A single target phenylalanine sits where a loop and two helices of the starting minibinder converge. It belongs to the C2 domain of RGS-7, a regulator of G-protein signaling from Caenorhabditis elegans. All the structures and binding outcomes here come from computation, and none has been measured.

Target sequence: KHKDIRGIIFLSMSLCGRRLTLNVQNAAYFCSAARPTSVCSYVSAVLCHRPSSQSSSSSRQYRQRPDECYRTRLVTNCNSPSFDESFYFTFSENCVRDLLIVTVYEMDSNNAEKKRILGCMTFPVSRILKKASQVVGDPF

Starting binder, 76 residues: MAEPYVYEDKDGNVAYAIAFPLKLTKKKNEDGEKVINPRLAAILASAKSPEDALRQIEEKFPDDPELIESARRSLL

Predicted starting complex, target first:
């Protein structure tokens, strides 16, 4: 009756020095014919910092800073949203354990406070740095 | 956690397609990352429906029956 949403989110990344530009381009959602309404969605991008592991504590909480948390505008009732929003992250010297987390949220059209995750991707910052050095890069 | 498909966009930037829950291709690059043809990424980004996407894939990749079959299973 209620069907899962299948979809693809398109991103691009470029790195200049320690500054990452993440462009959230667009998405395509493929919904079953039984679904009566199109998707209301936005995309979140958050840089999560991992504390040093010198402590004997087993707590490994990631930390987030307000200036490293972004979301796109909400695009309502559109199965092919075009966000075209750029987010900027500046990596610190101790960034190799950090994660960039990109999450696609669906907002409930009947309850604006209710949302669910359509997709989530975690990019280790070390992988972002490695990819930049393979093409043409000035890695940190 | 979904593994992204990587490609190079028209401006030369590293680009990613994150498919949830779709399986588009099994091709991998030298680093073991899943890759997607940029023309296929463009079709998926612009298609109006799953049927439209499949029609375009069949038109643009007529000699790749594995891709067409995978797209049919994933989009429909």
């Amino acid at each position: 009756k209620h069907k899962d949403i299948r979809g693809i989110i398109f991103l691009s990344m470029s790195l200049c020095g320690r500054r990452l530009t993440l462009n959230v381009q667009n998405a395509a959602y493929f919904c079953s014919a039984a679904r009566p309404t199109s998707v209301c969605s936005y995309v979140s991008a958050v840089l999560c910092h991992r504390p040093s592991s010198q402590s004997s504590s087993s707590s490994r909480q990631y930390r987030q800073r307000p200036d490293e948390c972004y979301r796109t505008r909400l695009v309502t009732n559109c199965n092919s949203p075009s966000f075209d929003e750029s987010f900027y992250f500046t990596f610190s010297e101790n960034c190799v354990r950090d994660l960039l987390i990109v999450t696609v949220y669906e907002m409930d059209s009947n309850n604006a406070e209710k949302k669910r995750i359509l997709g989530c991707m975690t990019f280790p910052v070390s992988r972002i740095l490695k990819k930049a050095s393979q093409v043409v890069g000035d890695p940190f | 956690m979904a593994e992204p498909y990587v490609y190079e966009d028209k401006d030369g930037n590293v680009a990613y397609a994150i498919a949830f829950p779709l399986k588009l291709t099994k091709k991998k690059n030298e680093d073991g990352e899943k890759v997607i043809n940029p023309r296929l990424a463009a079709i998926l980004a612009s298609a109006k429906s799953p049927e439209d996407a499949l029609r375009q894939i069949e038109e643009k990749f007529p000699d790749d029956p594995e891709l067409i079959e995978s797209a049919r299973r994933s989009l429909l």

That phenylalanine is target F30. Nearby, the binder's second strand pairs with the target strand running from G7 to M13, through backbone hydrogen bonds from binder V14, Y16, I18 and F20. The binder's first helix lies over target I8 and F10. Each variant below carries one swap and is compared with the parent, meaning the best design so far.

## A41F in the first helix

With A41F, computed binding goes down sharply. The binder's alanine only grazes target F10, and with phenylalanine there the model cannot place the binder reliably. A light contact need not mean spare room, and the ring is probably too large for this spot.

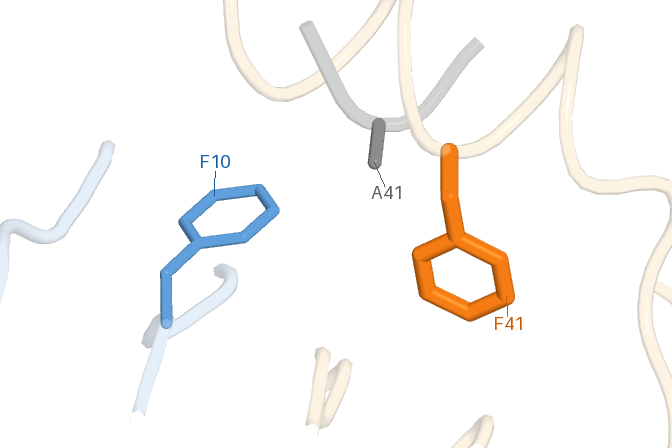
A41F beside target F10, with the old side chain in gray, the new one in orange and target residues in blue. Throughout, dashed lines are the polar contacts of just the one model drawn; a bond that most other predictions lack is treated as absent in the text.

## L44F in the first helix

L44F comes out far ahead in the prediction. Leucine and phenylalanine both rest against target I8, and the backbone of binder L75 gains a hydrogen bond to target R6. The broader ring plausibly covers this hydrophobic patch more fully. This variant becomes the parent.

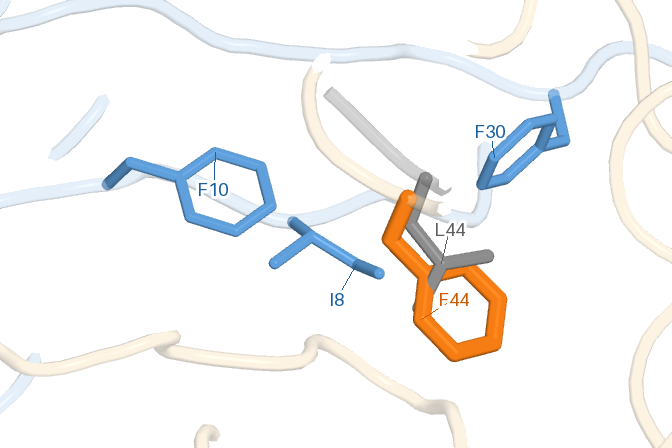
L44F with target I8, F10 and F30.

## E8L in the first strand

Swapping in E8L leaves computed binding about where it was. The binder's glutamate lies against target V135, while leucine only brushes it. A greasier side chain seems to offer little when it hardly reaches its neighbor, so E8 stays.

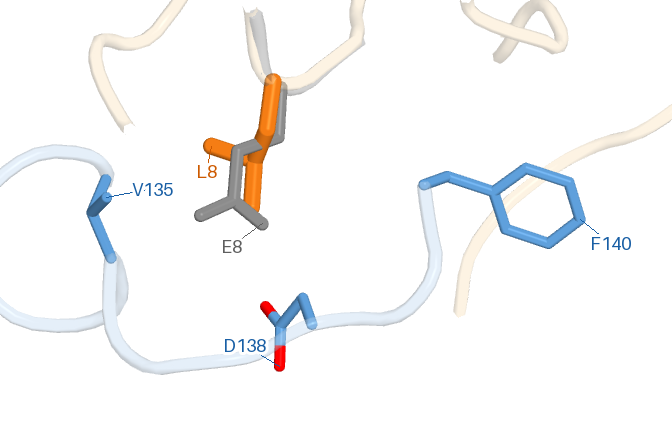
E8L near target V135, D138 and F140.

## G12W in the second strand

G12W is expected to reduce affinity greatly. The glycine makes slight contact with target V135 and V136, and the tryptophan variant has no dependable docked structure. The large indole may not fit, or the binder may need glycine's backbone freedom at the start of this strand.

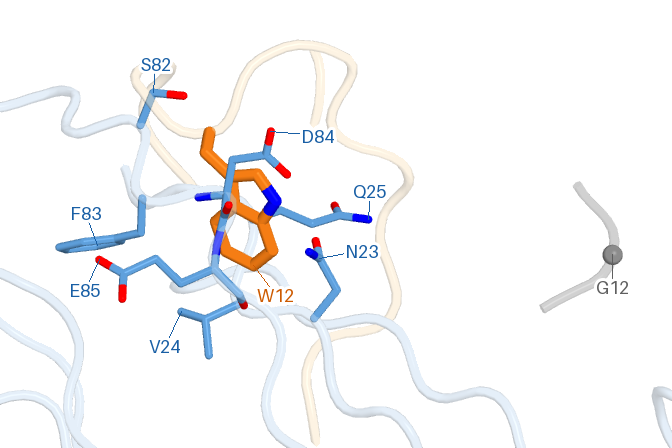
G12W laid onto the parent's pose, with target N23 to Q25 and S82 to E85.

## F20E in the second strand

The modelled interaction gets much weaker with F20E. Besides its backbone hydrogen bond to target G7, the phenylalanine contacts a largely nonpolar patch that includes target I9, L118 and G119. With glutamate, no trustworthy complex emerges. The likely cost is losing the ring and putting a charge where it would be poorly solvated.

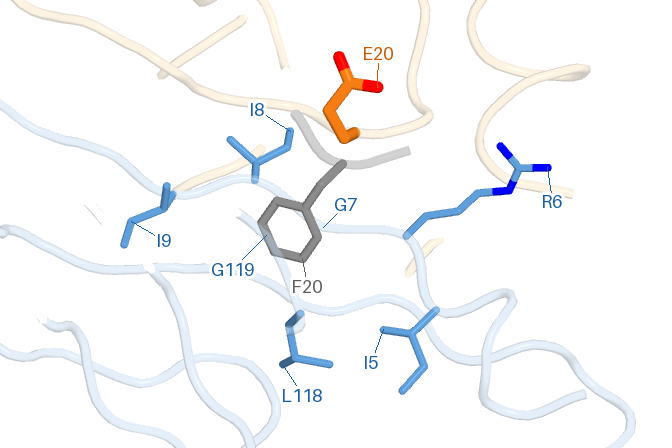
F20E with target I5 to I9, L118 and G119.

## A45G in the first helix

A45G comes out behind in the prediction. The alanine sits against target F10, and its backbone hydrogen-bonds to target N26. The variant docks differently, leaving the glycine only loosely near target D4, I5 and R6. Glycine removes a methyl group and tends to destabilize helices, and either effect could unseat this part of the binder.

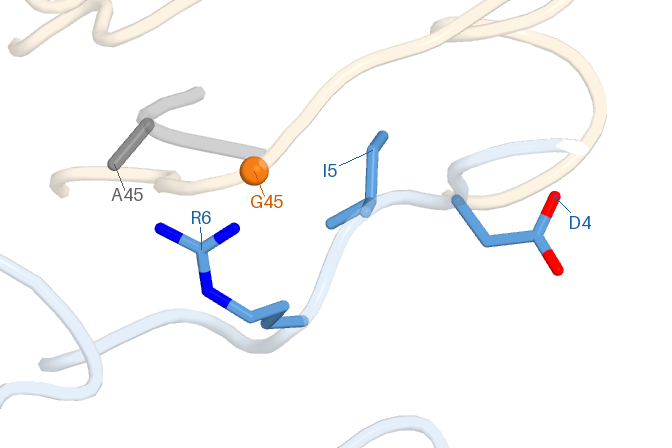
A45G with the old binder laid onto the new pose, near target D4, I5 and R6.

## P50V in the second helix

P50V sends computed binding down a long way. Valine keeps proline's contact with target F30, but elsewhere binder V14 leaves target V135 and binder A45 loses its hydrogen bond to target N26. Proline's rigid ring may help set the helix in place, which would explain why the effects appear at a distance.

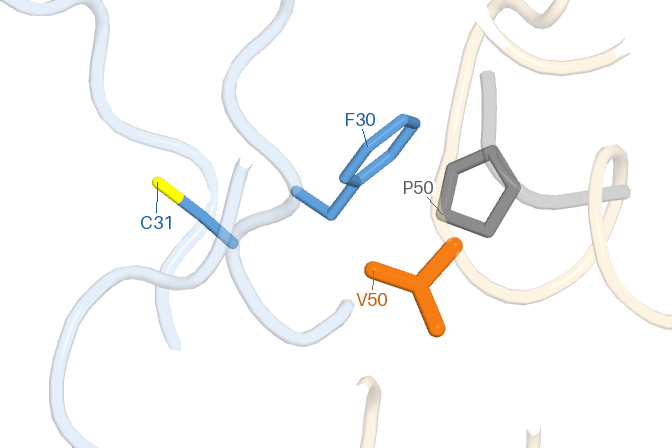
P50V beside target F30 and C31.

## D31G in a loop

For D31G, the modelled interaction is far weaker. In the parent, this aspartate forms a salt bridge with target K130, and without it the model finds no convincing placement. The swap removes a charge suited to the target's lysine-rich helix and probably loosens the loop too, so the two effects cannot be separated.

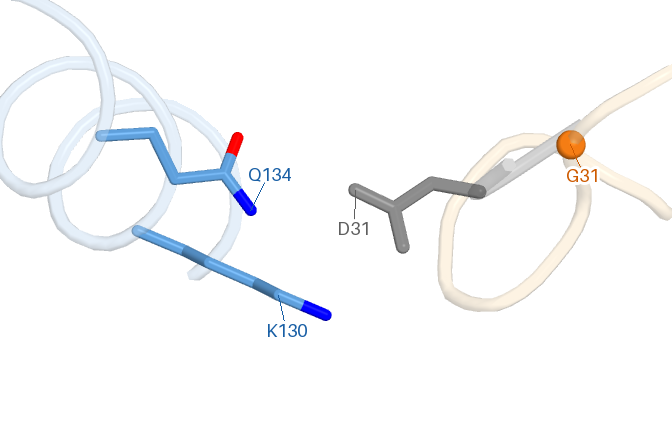
D31G laid onto the parent's pose, with target K130 and Q134.

## Y16F in the second strand

Y16F falls far behind the parent in the prediction. Both rings contact target M13 and F123, and the backbone hydrogen bond to target L11 survives. Binder E33 even gains a salt bridge with target R127, and binder F44 reaches target F30. These contacts don't explain the drop, though the hydroxyl, the only group removed, appears to matter.

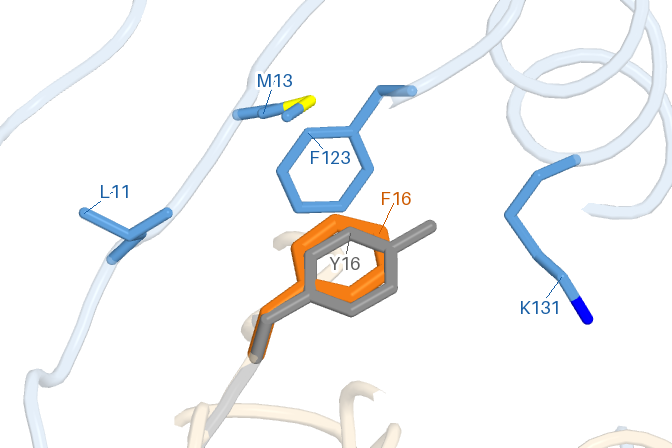
Y16F with target L11, M13, F123 and K131.

## P21G just after the second strand

P21G is expected to enhance affinity. Proline leans on target R6, which glycine hardly reaches, but the neighbors adjust. Binder F20 picks up target R6 and binder L22 picks up target G7, while binder S74 loses its hydrogen bond to that same arginine. A freer backbone may let the end of the strand settle closer. The new parent carries G21 and F44.

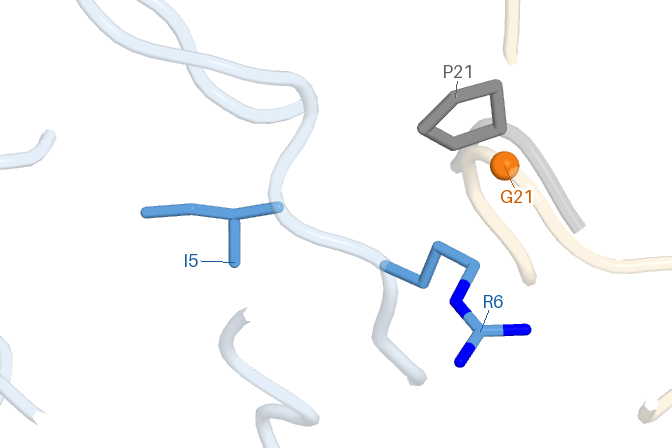
P21G beside target I5 and R6.

## V14L in the second strand

With V14L, computed binding is essentially unchanged. Leucine keeps the backbone hydrogen bond to target M13 and the contact with target K131, and adds side-chain contact with target M13, A132 and V135. Binder S74 also regains its bond to target R6. The extra contacts bring no clear predicted benefit, and valine stays.

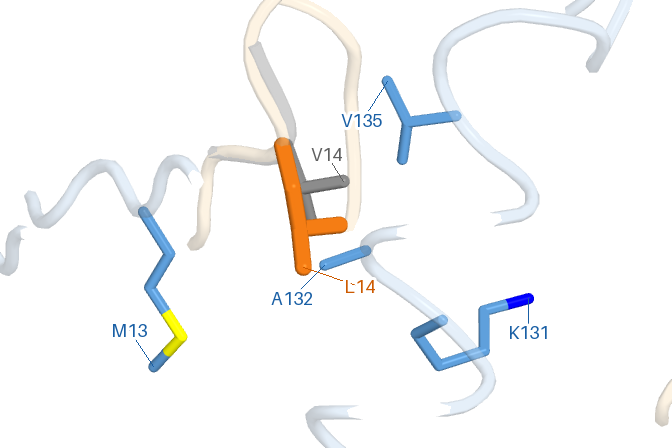
V14L with target M13, K131, A132 and V135.

## A45K in the first helix

A45K comes out level with the parent in the prediction. Lysine still lies against target F10 and adds a hydrogen bond to target Q25, which may be worth little in competition with water. Taken with the glycine result, this suggests that a helix-friendly residue able to touch the target's ring is enough. Alanine is kept.

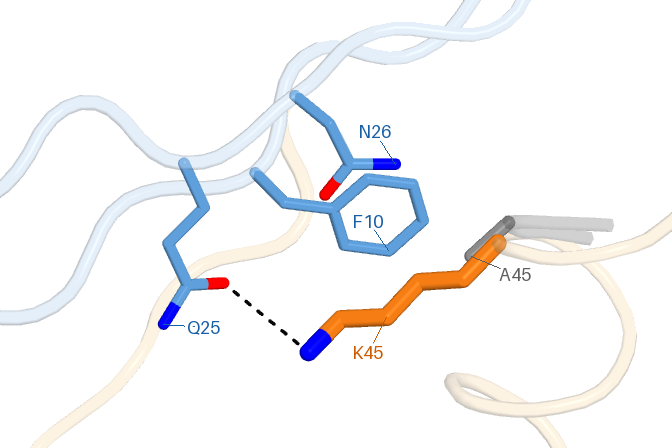
A45K with target F10, Q25 and N26.

## F44Y in the first helix

The modelled interaction gets stronger with F44Y. The phenylalanine contacts target I8, whereas tyrosine reaches both I8 and F30 on the target, and binder S74 recovers its backbone hydrogen bond to target R6. As with the earlier step from leucine, a larger aromatic side chain seems to cover this patch better. Y44 joins G21 in the parent.

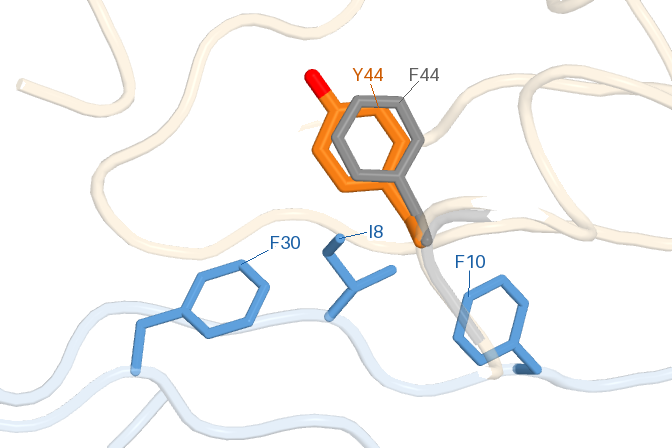
F44Y with target I8, F10 and F30.

## I18F in the second strand

I18F makes no real difference to computed binding. The backbone stays paired with target I9 and the side chain still meets target M121, but it trades target L11 and F123 for I9, G119 and C120. Meanwhile binder P4 moves from target M121 to F123. This looks like an even exchange of hydrophobic contacts, and isoleucine remains.

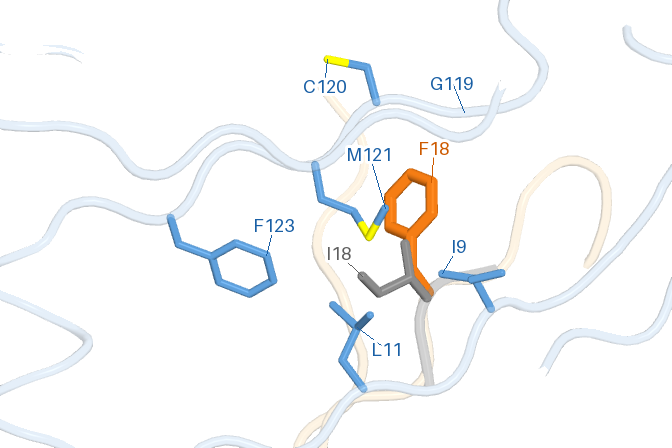
I18F with target I9, L11, G119, C120, M121 and F123.

## F20D in the second strand

Under F20D, computed binding goes down steeply. Aspartate keeps the backbone bond to target G7 and forms a salt bridge with target K3, but the ring's contacts with target I9 and L118 vanish, and binder L24 leaves target I8. Together with F20E, this suggests that an acidic group cannot replace nonpolar burial here, even when it finds a partner.

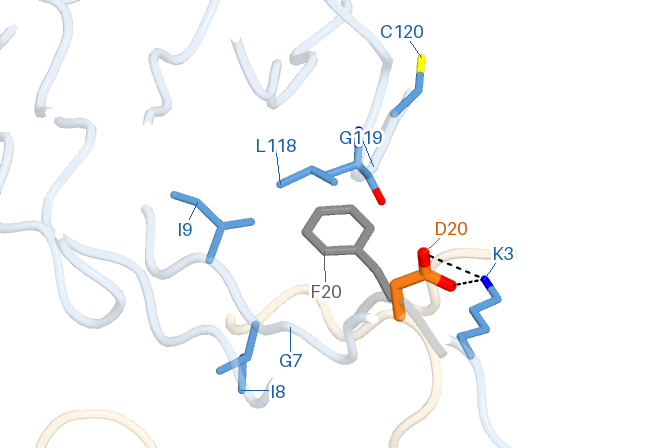
F20D with target K3, G7 to I9 and L118 to C120.

## A47F in the loop between helices

A47F is expected to reduce affinity by a wide margin. The alanine just skims target F30, while phenylalanine lands on target I8 and the binder shifts. New contacts form, including a hydrogen bond from binder D9 to target S12, but binder P4, V14 and L22 lose target M121, K131 and G7, respectively. The ring probably crowds a patch that binder Y44 already occupies.

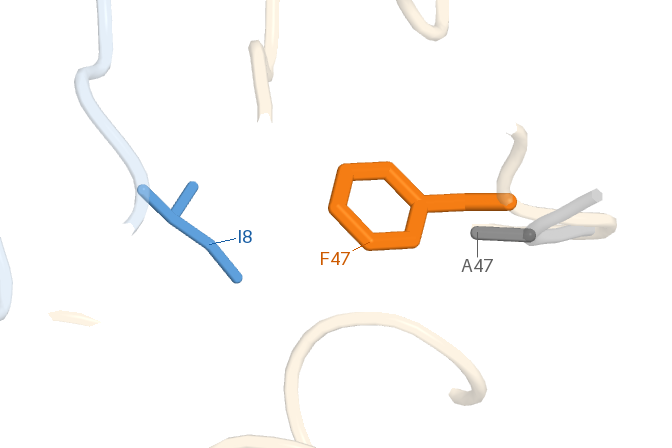
A47F with the old binder laid onto the new pose, beside target I8.

## V14D in the second strand

The modelled interaction holds about steady with V14D. Aspartate keeps the backbone bond to target M13 and touches target K131, without forming a salt bridge, but gives up valine's contact with target V135. A charge is tolerated here, unlike at binder position 20, perhaps because this side chain is more exposed. The parent is unchanged.

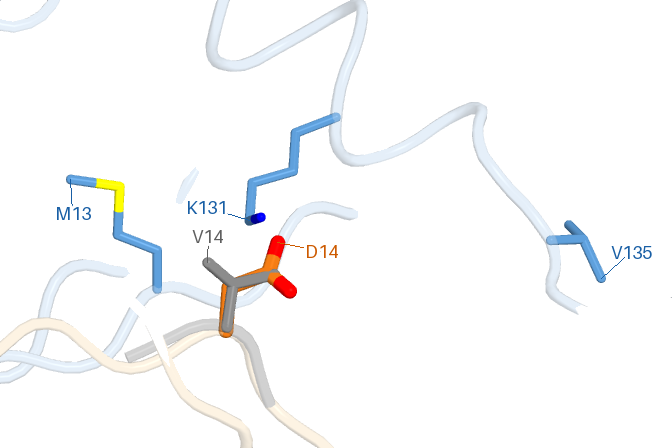
V14D with target M13, K131 and V135.

## P4F in the first strand

With P4F, the design comes out behind in the prediction. Phenylalanine keeps proline's contact with target M121 and adds target R127, while binder A47 gains target F30. Added contacts don't account for a decline, but proline may be helping to shape the start of this strand.

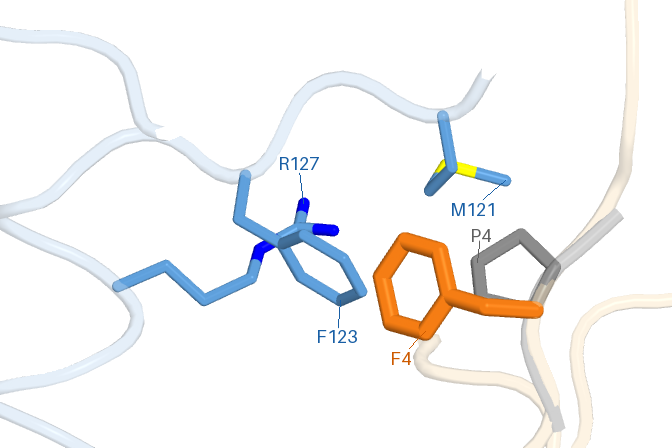
P4F with target M121, F123 and R127.

## V14R in the second strand

V14R neither raises nor lowers computed binding appreciably. Arginine keeps the backbone bond to target M13, exchanges target V135 for V136, and brings its positive charge close to target K131. Binder V6, K27 and K28 gain contacts near the target's C-terminus. Since leucine, aspartate and arginine all match valine in the prediction, this position probably contributes mainly through its backbone. The swap is not kept.

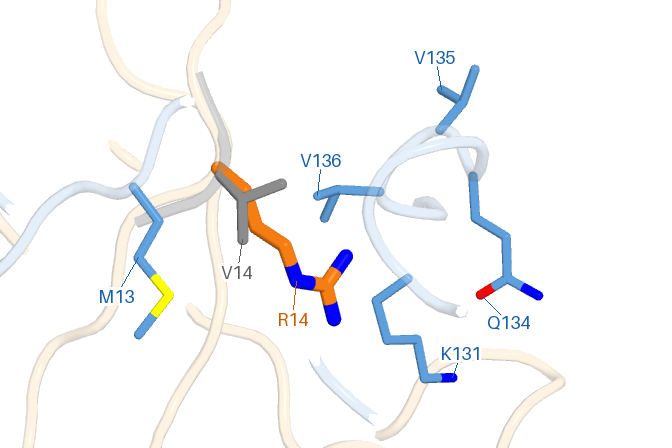
V14R with target M13, K131, Q134, V135 and V136.

## What this target wants from a binder

The best design overall differs from the start by P21G and L44Y, the latter reached by way of phenylalanine. It comes out far ahead of the starting binder in the prediction, and its interface is modelled with confidence.

Final binder: MAEPYVYEDKDGNVAYAIAFGLKLTKKKNEDGEKVINPRLAAIYASAKSPEDALRQIEEKFPDDPELIESARRSLL

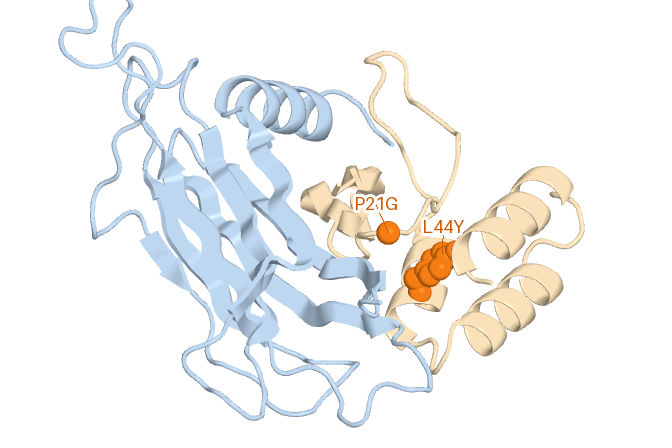
The final complex, with the target in pale blue, the binder in pale orange and the side chains that differ from the start as orange spheres.

The predictions favor a binder strand paired with target G7 to M13, with nonpolar side chains covering the surface alongside it. On the binder, that means phenylalanine at 20 against target I9 and L118, tyrosine with its hydroxyl at 16 against target M13 and F123, and a hydrophobe such as isoleucine or phenylalanine at 18. Glycine does better than proline just past the strand, at 21.

Over target I8 and F30, they favor an aromatic residue at binder position 44, with tyrosine the best of those tried, and proline at 50. They also favor keeping binder P4, and binder D31 facing the target's basic helix. Binder E33 forms salt bridges with R127 and K131 of that helix, although it is never varied.

Binder position 14 accepts nonpolar and charged side chains alike, while leucine at 8 and lysine at 45 are neutral in the model. The predictions argue against acidic residues at 20, glycine at 31 or 45, and large rings at 12, 41 or 47, where small residues only graze the target but seem to have little room to grow.